# Side-chain replacements in an antibody Fv designed against a GFA family protein

The target was a GFA family protein from Alphaproteobacteria.

Target sequence: MKGDLTGSCLCGAVRYTLRDGFRFRPYACHCTDCQTRTGSAFSEHMLFARQDLRIEGELDSGLYNQPSGAVSTIWGCARCKVRIFAESDQRDGFASLRCGTLDRSAEVVPAAHLWVSSKQAWLTLPDGVPALSEQPRT

Starting Fv, with VH and VL each numbered sequentially: VH: QVQLQESGPGLVAPSQSLSITCTVSGFSLTISGINWVRQPPGKGLEWLGMIQSGGNTGYNSALKSRLSISKDNSKSQVFLKMNSLHTDDTARYYCARNYNIGIDYWGQGTTLTVSS VL: DIVLTQSPASLSASVGETVTITCRASGNLYNEVAWYQQKQGKSPQLLVYYADILEDGVPSRFSGSGSGTQYSLKINSLQPEDFGSYYCQHRKGLRITFGGGTKLEIK

Folding the sequences together gives this model.
Amino acid sequence: MKGDLTGSCLCGAVRYTLRDGFRFRPYACHCTDCQTRTGSAFSEHMLFARQDLRIEGELDSGLYNQPSGAVSTIWGCARCKVRIFAESDQRDGFASLRCGTLDRSAEVVPAAHLWVSSKQAWLTLPDGVPALSEQPRT
Amino acid sequence: QVQLQESGPGLVAPSQSLSITCTVSGFSLTISGINWVRQPPGKGLEWLGMIQSGGNTGYNSALKSRLSISKDNSKSQVFLKMNSLHTDDTARYYCARNYNIGIDYWGQGTTLTVSS
Amino acid sequence: DIVLTQSPASLSASVGETVTITCRASGNLYNEVAWYQQKQGKSPQLLVYYADILEDGVPSRFSGSGSGTQYSLKINSLQPEDFGSYYCQHRKGLRITFGGGTKLEIK
């Protein structure tokens, strides 16, 4: 996805602009924590440079201790609780956008699937897209 | 209209504890967080801590062992407690509404003097 | 913790002049910077957030800029009501840091 991106929470109280800049390609995470957080089979994320994100509206946060030992701060709309982005204490300067909040979410195509060892069995993944049993080594 | 008002004891002896109440109106503590900031006479702003709408707190690392922030959403009140007061805790204490990366509405502040 | 250093610590200028106040950080702030004005005897007021977005009701003669470790607040065509102190601020997670402040005096 190229150019400036925009998005919002569900209730509209939070809106954001992600200025064009350095981004990783989107990915899908099938870990059981992501299943629990979303109430769905997987979540979609895109890493981006924190300096490019601008948000209107109030966010609230929660902390999450990853199995790796990293601490994530999860930022969501203070009113409707929809997650917008997360940041990690072990990846300064970058954050993970919840791709479903993008206005152009229909254009999101995962370039990889992570944690497929816990993928729900009914899902068939696309041919030719990398599928990793767990998260890549950093 | 958004309003915040601090209410505190005014004068406290050293080694005692401070309790300040912030009463808010025009918005809900269930959707907005609150910061506490102090300003010693003639000096700059010092952030003390915050409480988010969901109840998570953050504190100034140098003061963390002496601070506690709590709230009562149904009363629209936020509470600052500070233990083991010193004379250099003399300052004007503000509560202020969190707004994403910053702070958009401030109370008038209440003066605390720590003196024997 | 990030340290914010403002310069100058104090500044005198005439009405109509353009002034610039700087905020240097000990690490990258990723444009997560706010600026505040505090008039003597009053509470601080938000001027700018995300380095360059003006708060509603702030006159357009105020502007913010910067990136990385250095940020600036510029006041074009200084007015008498602009006298006071100015603070930069950064938030990391649930923690907020203020700069030491800049006192602006009108000649």

All structures and binding effects were predicted by computation, and none was measured experimentally.

## 1. VH Gly33 to Lys, VH Gly54 to Leu and VL Tyr30 to Pro

Changing VH Gly33 to Lys, VH Gly54 to Leu and VL Tyr30 to Pro gave a much poorer predicted binder than the starting design, which remained the baseline. Originally, Gly33 in CDR-H1 grazed target Glu58, and the backbone of Gly54 in CDR-H2 hydrogen-bonded to target Asp60. Tyr30 in CDR-L1 lay against target Arg50, Gln51, Asp92 and Gly93, with a hydrogen bond to Asp92. The mutant could not be placed reliably on the target. Crowding at either glycine site or loss of the tyrosine ring may have contributed, but their effects could not be separated.

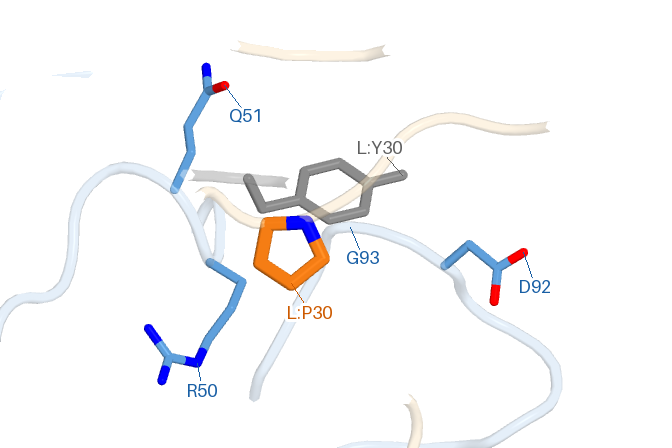
VL Tyr30 to Pro, with the old side chain in gray, the new one in orange and target Arg50, Gln51, Asp92 and Gly93 in blue. Each close-up shows one of several predicted models, with close polar atoms joined by dashes; the description keeps to bonds found in a majority of the models.

## 2. VH Tyr99 to Asn

VH Tyr99 to Asn, in CDR-H3, was predicted to be strongly deleterious. The tyrosine had covered target Gly57 and hydrogen-bonded to target Glu56, whereas asparagine only brushed target Gly57 and Glu58. VH Asn100 gained contact with target Leu59 but lost its backbone hydrogen bond to target Glu58, and VL Asn31 and Tyr49 also lost interactions. Glycine leaves the target backbone exposed, and a short amide was probably a poor substitute for a broad ring lying over it.

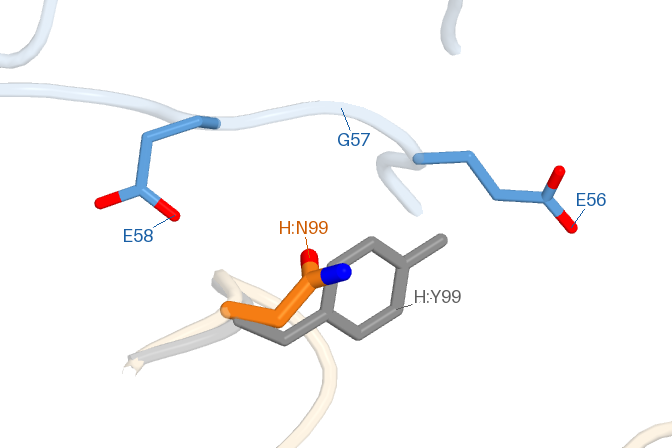
VH Tyr99 to Asn, with target Glu56, Gly57 and Glu58.

## 3. VH Asn100 to Tyr

The mutant carrying VH Asn100 to Tyr was a far poorer predicted binder. In the baseline, this CDR-H3 asparagine hydrogen-bonded to the backbone of target Ile55, while its own backbone bonded to target Glu58. No dependable binding geometry emerged for the mutant, so there were no new contacts to explain the result in this sequence background.

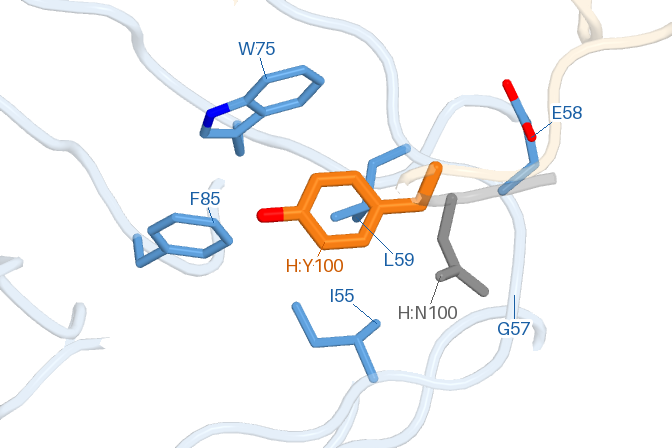
VH Asn100 to Tyr, with target Ile55, Glu58, Leu59, Trp75 and Phe85.

## 4. VH Ile31 to Trp

VH Ile31 to Trp, in CDR-H1, was predicted to be beneficial, and this mutant became the baseline. Both side chains rested against target Arg79, and no contacts changed elsewhere. An indole offers arginine a wider surface than isoleucine does and permits a cation–π interaction, which may account for the gain.

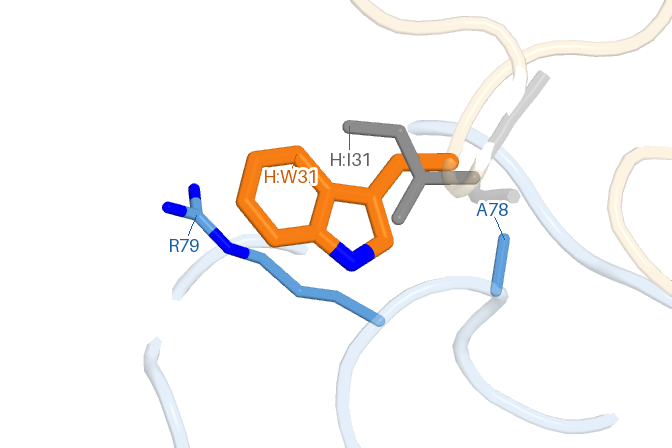
VH Ile31 to Trp, beside target Ala78 and Arg79.

## 5. VH Gly102 to Arg

A better predicted binder resulted from VH Gly102 to Arg, which was carried forward with VH Trp31. The CDR-H3 glycine had made no persistent contact with the target, whereas arginine formed a salt bridge with target Glu56. The backbone of VH Gly33 also gained a hydrogen bond to target Glu58. Bringing a long, positive side chain to this acidic stretch apparently outweighed two losses: the hydrogen bond from VL Asn31 to the backbone of target Gln51, and the packing of VL Tyr49 against target Glu56.

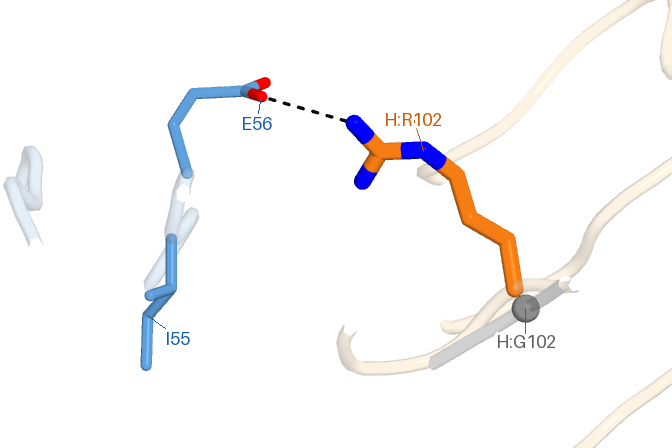
VH Gly102 to Arg, beside target Ile55 and Glu56.

## 6. VH Asn100 to Tyr, VL Asn31 to Asp and VL Ile53 to Val

Together, VH Asn100 to Tyr, VL Asn31 to Asp and VL Ile53 to Val were predicted to be beneficial, and all three entered the baseline. VH Tyr100 gave up the asparagine's hydrogen bond to target Ile55 but kept the backbone bond to target Glu58. Its ring settled against a hydrophobic patch formed by target Ile55, Leu59, Trp75 and Phe85.

In CDR-L1, VL Asn31 had only skimmed target Arg19 and Gln51, whereas aspartate formed salt bridges with target Arg19 and Arg54. In CDR-L2, the shorter VL Val53 retained little of the isoleucine's contact with target Arg54. Elsewhere, the backbone of VL Tyr50 gained a hydrogen bond to that arginine, VL Tyr30 lost its packing against target Asp92, and VL Arg91 came near the like charge of target Arg50.

No single replacement could be credited. Because the same tyrosine had been predicted to be strongly deleterious in mutant 3, its effect appeared to depend on the accompanying VL replacements, the earlier VH replacements, or both.

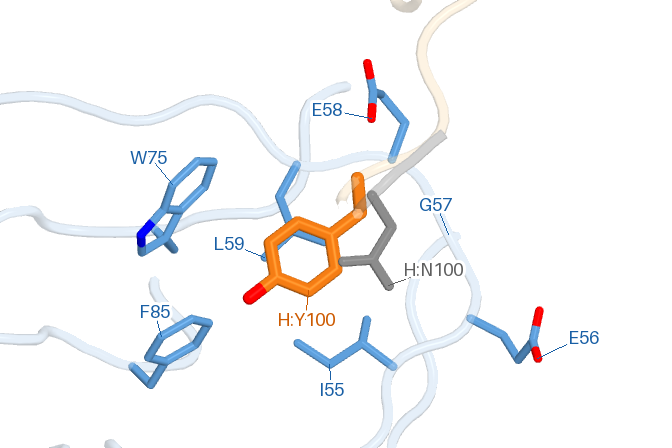
VH Asn100 to Tyr, with target Ile55 through Leu59, Trp75 and Phe85.

## 7. VH Ser53 to Asn

VH Ser53 to Asn, in CDR-H2, yielded a poorer predicted binder and was not retained. Serine had hydrogen-bonded to target Asp60 through both its hydroxyl and its backbone. Asparagine lay against the aspartate and kept a side-chain bond, but the backbone bond disappeared, as did those from VH Gly33 and Asn98 to target Glu58. The larger residue may have held the VH loops slightly away from these carboxylates.

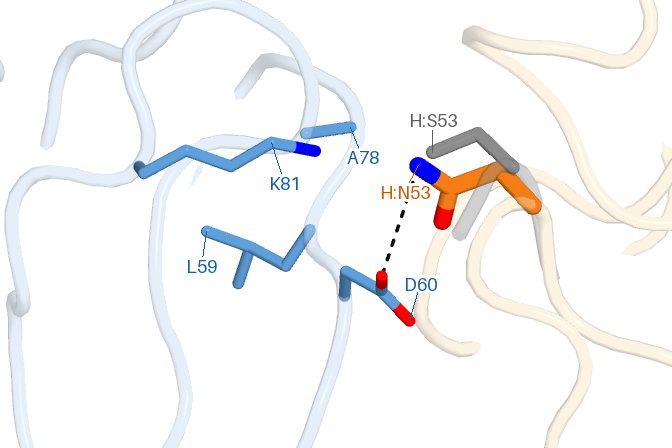
VH Ser53 to Asn, with target Leu59, Asp60, Ala78 and Lys81.

## 8. VH Tyr99 to Thr

The replacement of VH Tyr99 to Thr was predicted to be deleterious. In this baseline, the tyrosine covered target Gly57 and hydrogen-bonded to its backbone; threonine scarcely reached it. VL Tyr30 regained packing against target Asp92, but VH Gly33 and Asn98 lost their bonds to target Glu58, and VH Ser53 lost its backbone bond to target Asp60. Like asparagine at this position, threonine seemed too small to supply the contact surface of the ring.

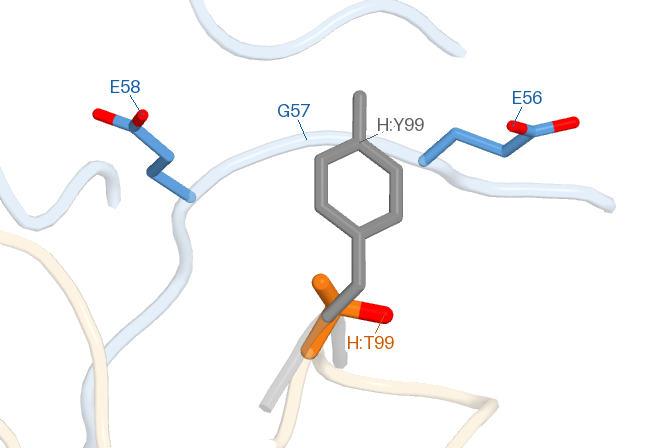
VH Tyr99 to Thr, with target Glu56, Gly57 and Glu58.

## 9. VH Tyr99 to Leu, VL Tyr30 to Gln and VL Tyr50 to Met

Combining VH Tyr99 to Leu, VL Tyr30 to Gln and VL Tyr50 to Met produced a much poorer predicted binder. VH Leu99 contacted target Gly57 and Glu58 without the tyrosine's hydrogen bond. VL Gln30 kept contact with target Gln51 but lost those with target Arg50, Asp92 and Gly93. In CDR-L2, VL Tyr50 had both packed against and hydrogen-bonded to target Arg54 and Ile55, whereas methionine merely lay against the arginine. The salt bridge from VL Asp52 to target Arg54 also broke. The loss of ring surfaces and hydrogen bonds was a plausible cause, although the share of each replacement was unresolved.

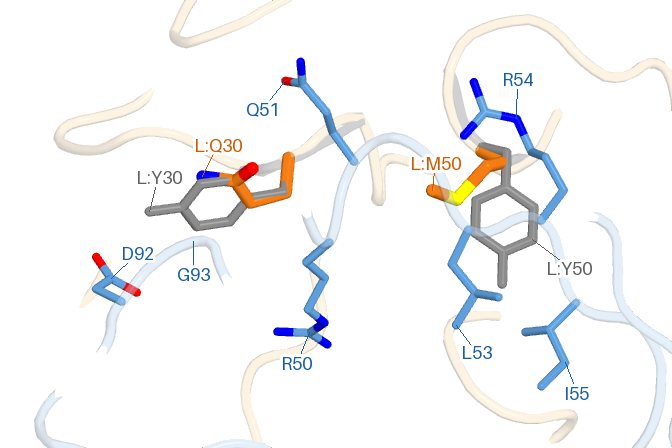
VL Tyr30 to Gln and VL Tyr50 to Met, with target Arg50, Gln51, Arg54, Ile55, Asp92 and Gly93.

## 10. VH Tyr100 to Gln

A strongly deleterious effect was predicted for VH Tyr100 to Gln. Glutamine preserved contact with target Ile55 and Leu59 and the backbone bond to target Glu58, and added packing and a hydrogen bond at target Gly57. However, it did not reach target Trp75 or Phe85. VH Gly33, VL Tyr49 and VL Tyr50 also lost interactions. The new polar contact apparently could not compensate for leaving the aromatic part of the patch uncovered.

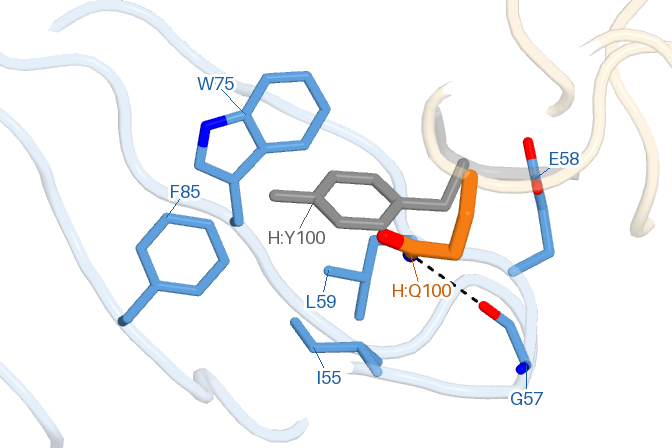
VH Tyr100 to Gln, with target Ile55, Gly57, Leu59, Trp75 and Phe85.

## 11. VH Gln52 to Arg

With VH Gln52 to Arg, in CDR-H2, the Fv was a far poorer predicted binder. Glutamine had lain along target Asp60 and Ser61, hydrogen-bonding to both the backbone and side chain of the serine. Arginine kept the side-chain bond and reached target Trp75, but lost the backbone bond and made no salt bridge to target Asp60.

Elsewhere, VH Trp31 gained contact with target Ala78, and VL Arg91 paired with target Glu87. Against these gains, VH Gly33, Ser53 and Asn98 lost hydrogen bonds to target Glu58 or Asp60. This suggested that close fit mattered more here than a positive charge near acidic residues.

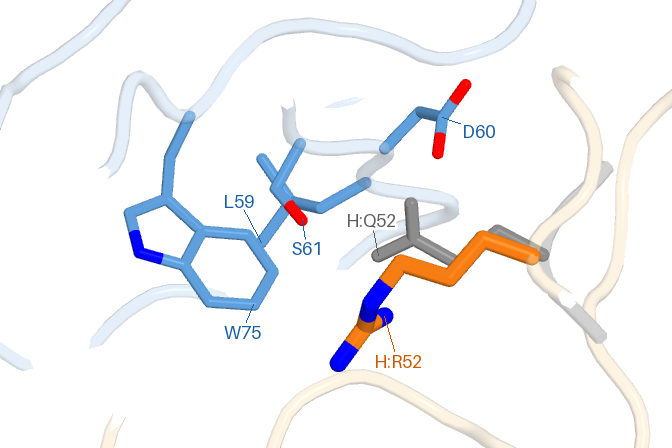
VH Gln52 to Arg, with target Leu59, Asp60, Ser61 and Trp75.

## 12. VH Tyr100 to Leu

VH Tyr100 to Leu was predicted to be highly deleterious. Leucine touched target Ile55 and Trp75 but, unlike tyrosine, missed target Leu59 and Phe85 and made no backbone bond to target Glu58. VH Ser53 and Asn98 lost hydrogen bonds, and VL Arg91 no longer rested on target Trp75. Taken with the glutamine mutant, this implied that hydrophobicity alone was insufficient and that the baseline relied on a ring large enough to span the patch.

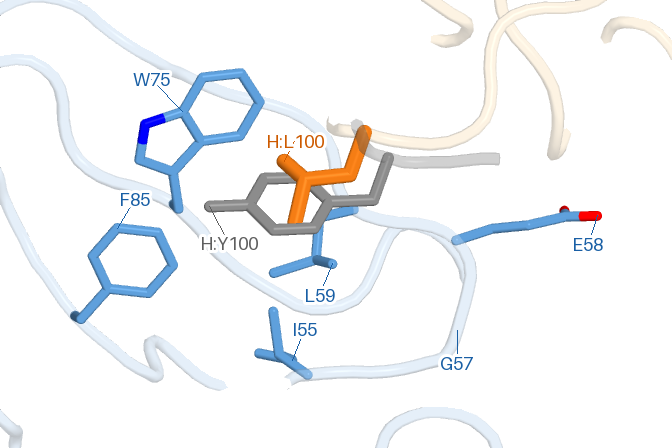
VH Tyr100 to Leu, with target Ile55, Glu58, Leu59, Trp75 and Phe85.

## 13. VH Gly33 to His, VH Ser53 to Lys and VH Asn98 to His

The mutant combining VH Gly33 to His, VH Ser53 to Lys and VH Asn98 to His was a much poorer predicted binder. In the baseline, the VH Gly33 backbone and VH Asn98 in CDR-H3 hydrogen-bonded to target Glu58, while VH Ser53 held target Asp60. The mutant's position on the target was too uncertain for contacts to be assigned. Each replacement added bulk beside a carboxylate, so crowding was plausible but could not be traced to one site.

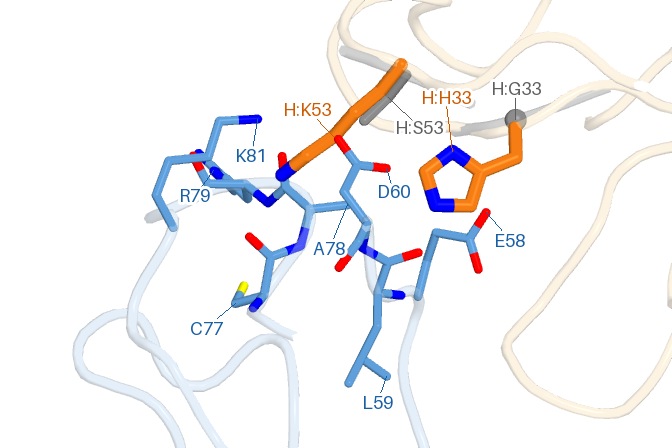
VH Ser53 to Lys and VH Gly33 to His, with the mutant superimposed on the baseline pose near target Glu58, Asp60, Arg79 and Lys81.

## 14. VH Tyr99 to Trp

VH Tyr99 to Trp was predicted to be approximately neutral, and the baseline kept its tyrosine. Tryptophan lay across target Gly57 and Glu58 without the hydrogen bond to the glycine backbone, and other contacts were unchanged. Set against the asparagine and threonine mutants, this suggested that a broad aromatic face mattered more than the hydroxyl at this position.

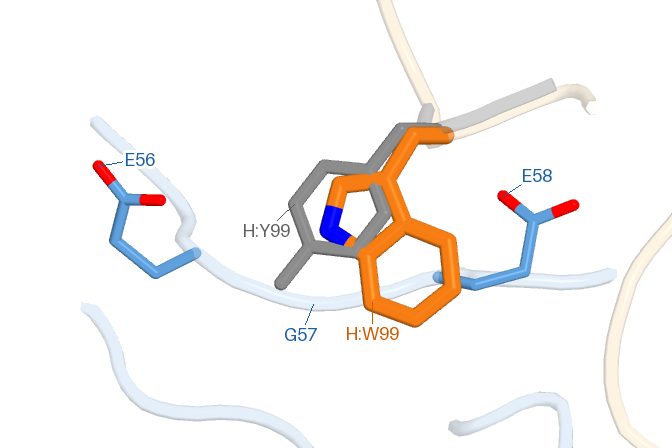
VH Tyr99 to Trp, with target Glu56, Gly57 and Glu58.

## 15. VL Tyr50 to Phe

VL Tyr50 to Phe made the Fv a far poorer predicted binder. Phenylalanine preserved the packing against target Arg54 and Ile55, and VL Tyr30 gained packing against target Asp92. However, the side-chain hydrogen bond to the backbone of target Ile55 was lost, along with the bond from the residue's own backbone to target Arg54. Since only a hydroxyl had been removed, that group appeared important here, perhaps also for positioning the loop.

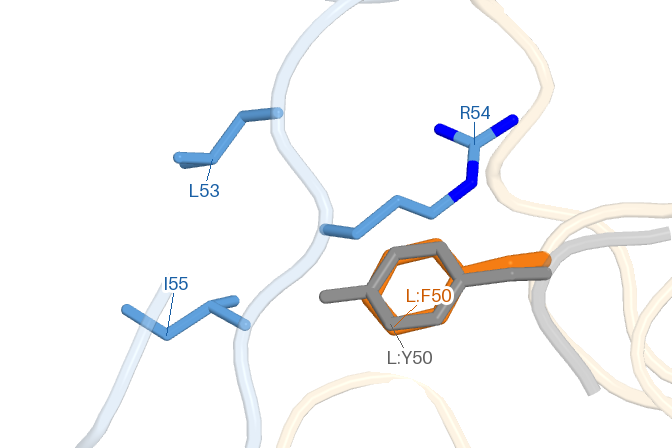
VL Tyr50 to Phe, with target Leu53, Arg54 and Ile55.

## Final design and predicted preferences

The best design was mutant 6, a much better predicted binder than the starting Fv, with a confidently modelled interface. It carried VH Ile31 to Trp, Asn100 to Tyr and Gly102 to Arg, together with VL Asn31 to Asp and Ile53 to Val.

Final sequence: VH: QVQLQESGPGLVAPSQSLSITCTVSGFSLTWSGINWVRQPPGKGLEWLGMIQSGGNTGYNSALKSRLSISKDNSKSQVFLKMNSLHTDDTARYYCARNYYIRIDYWGQGTTLTVSS VL: DIVLTQSPASLSASVGETVTITCRASGNLYDEVAWYQQKQGKSPQLLVYYADVLEDGVPSRFSGSGSGTQYSLKINSLQPEDFGSYYCQHRKGLRITFGGGTKLEIK

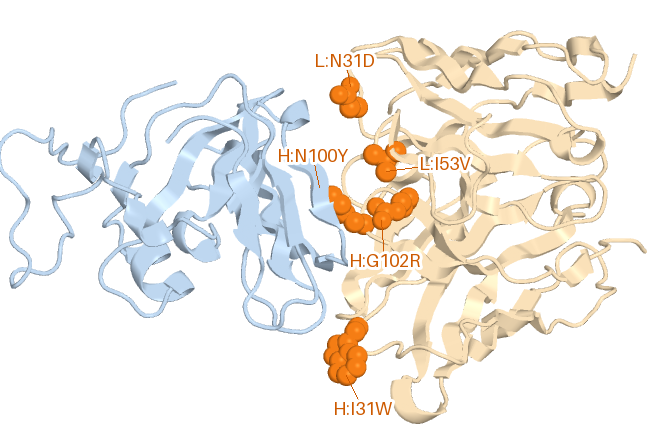
The final complex, with the target in pale blue, the Fv in pale orange and side chains that differ from the start as orange spheres.

The predictions favored aromatic side chains at several sites: tryptophan at VH 31 against target Arg79, tyrosine or tryptophan at VH 99 over target Gly57, and, in the final background, tyrosine at VH 100 across target Ile55, Leu59, Trp75 and Phe85. At VL 50 they favored tyrosine specifically, with its hydroxyl bonded to the target backbone. VL Tyr30 also made broad contact, but was replaced only in combinations.

The preferred design matched local charges, pairing VH Arg102 with target Glu56 and setting VL Asp31, Glu32 and Asp52 against the basic group of target Arg19, Arg50 and Arg54. Of these charged residues, only VH Arg102 was tested alone.

Around target Glu58, Asp60 and Ser61, the predictions favored keeping the compact hydrogen-bond network of VH Gly33, Gln52, Ser53, Gly54 and Asn98. They disfavored adding bulk there, even with a complementary charge, exchanging the CDR-H3 rings for smaller side chains, and removing the hydroxyl of VL Tyr50.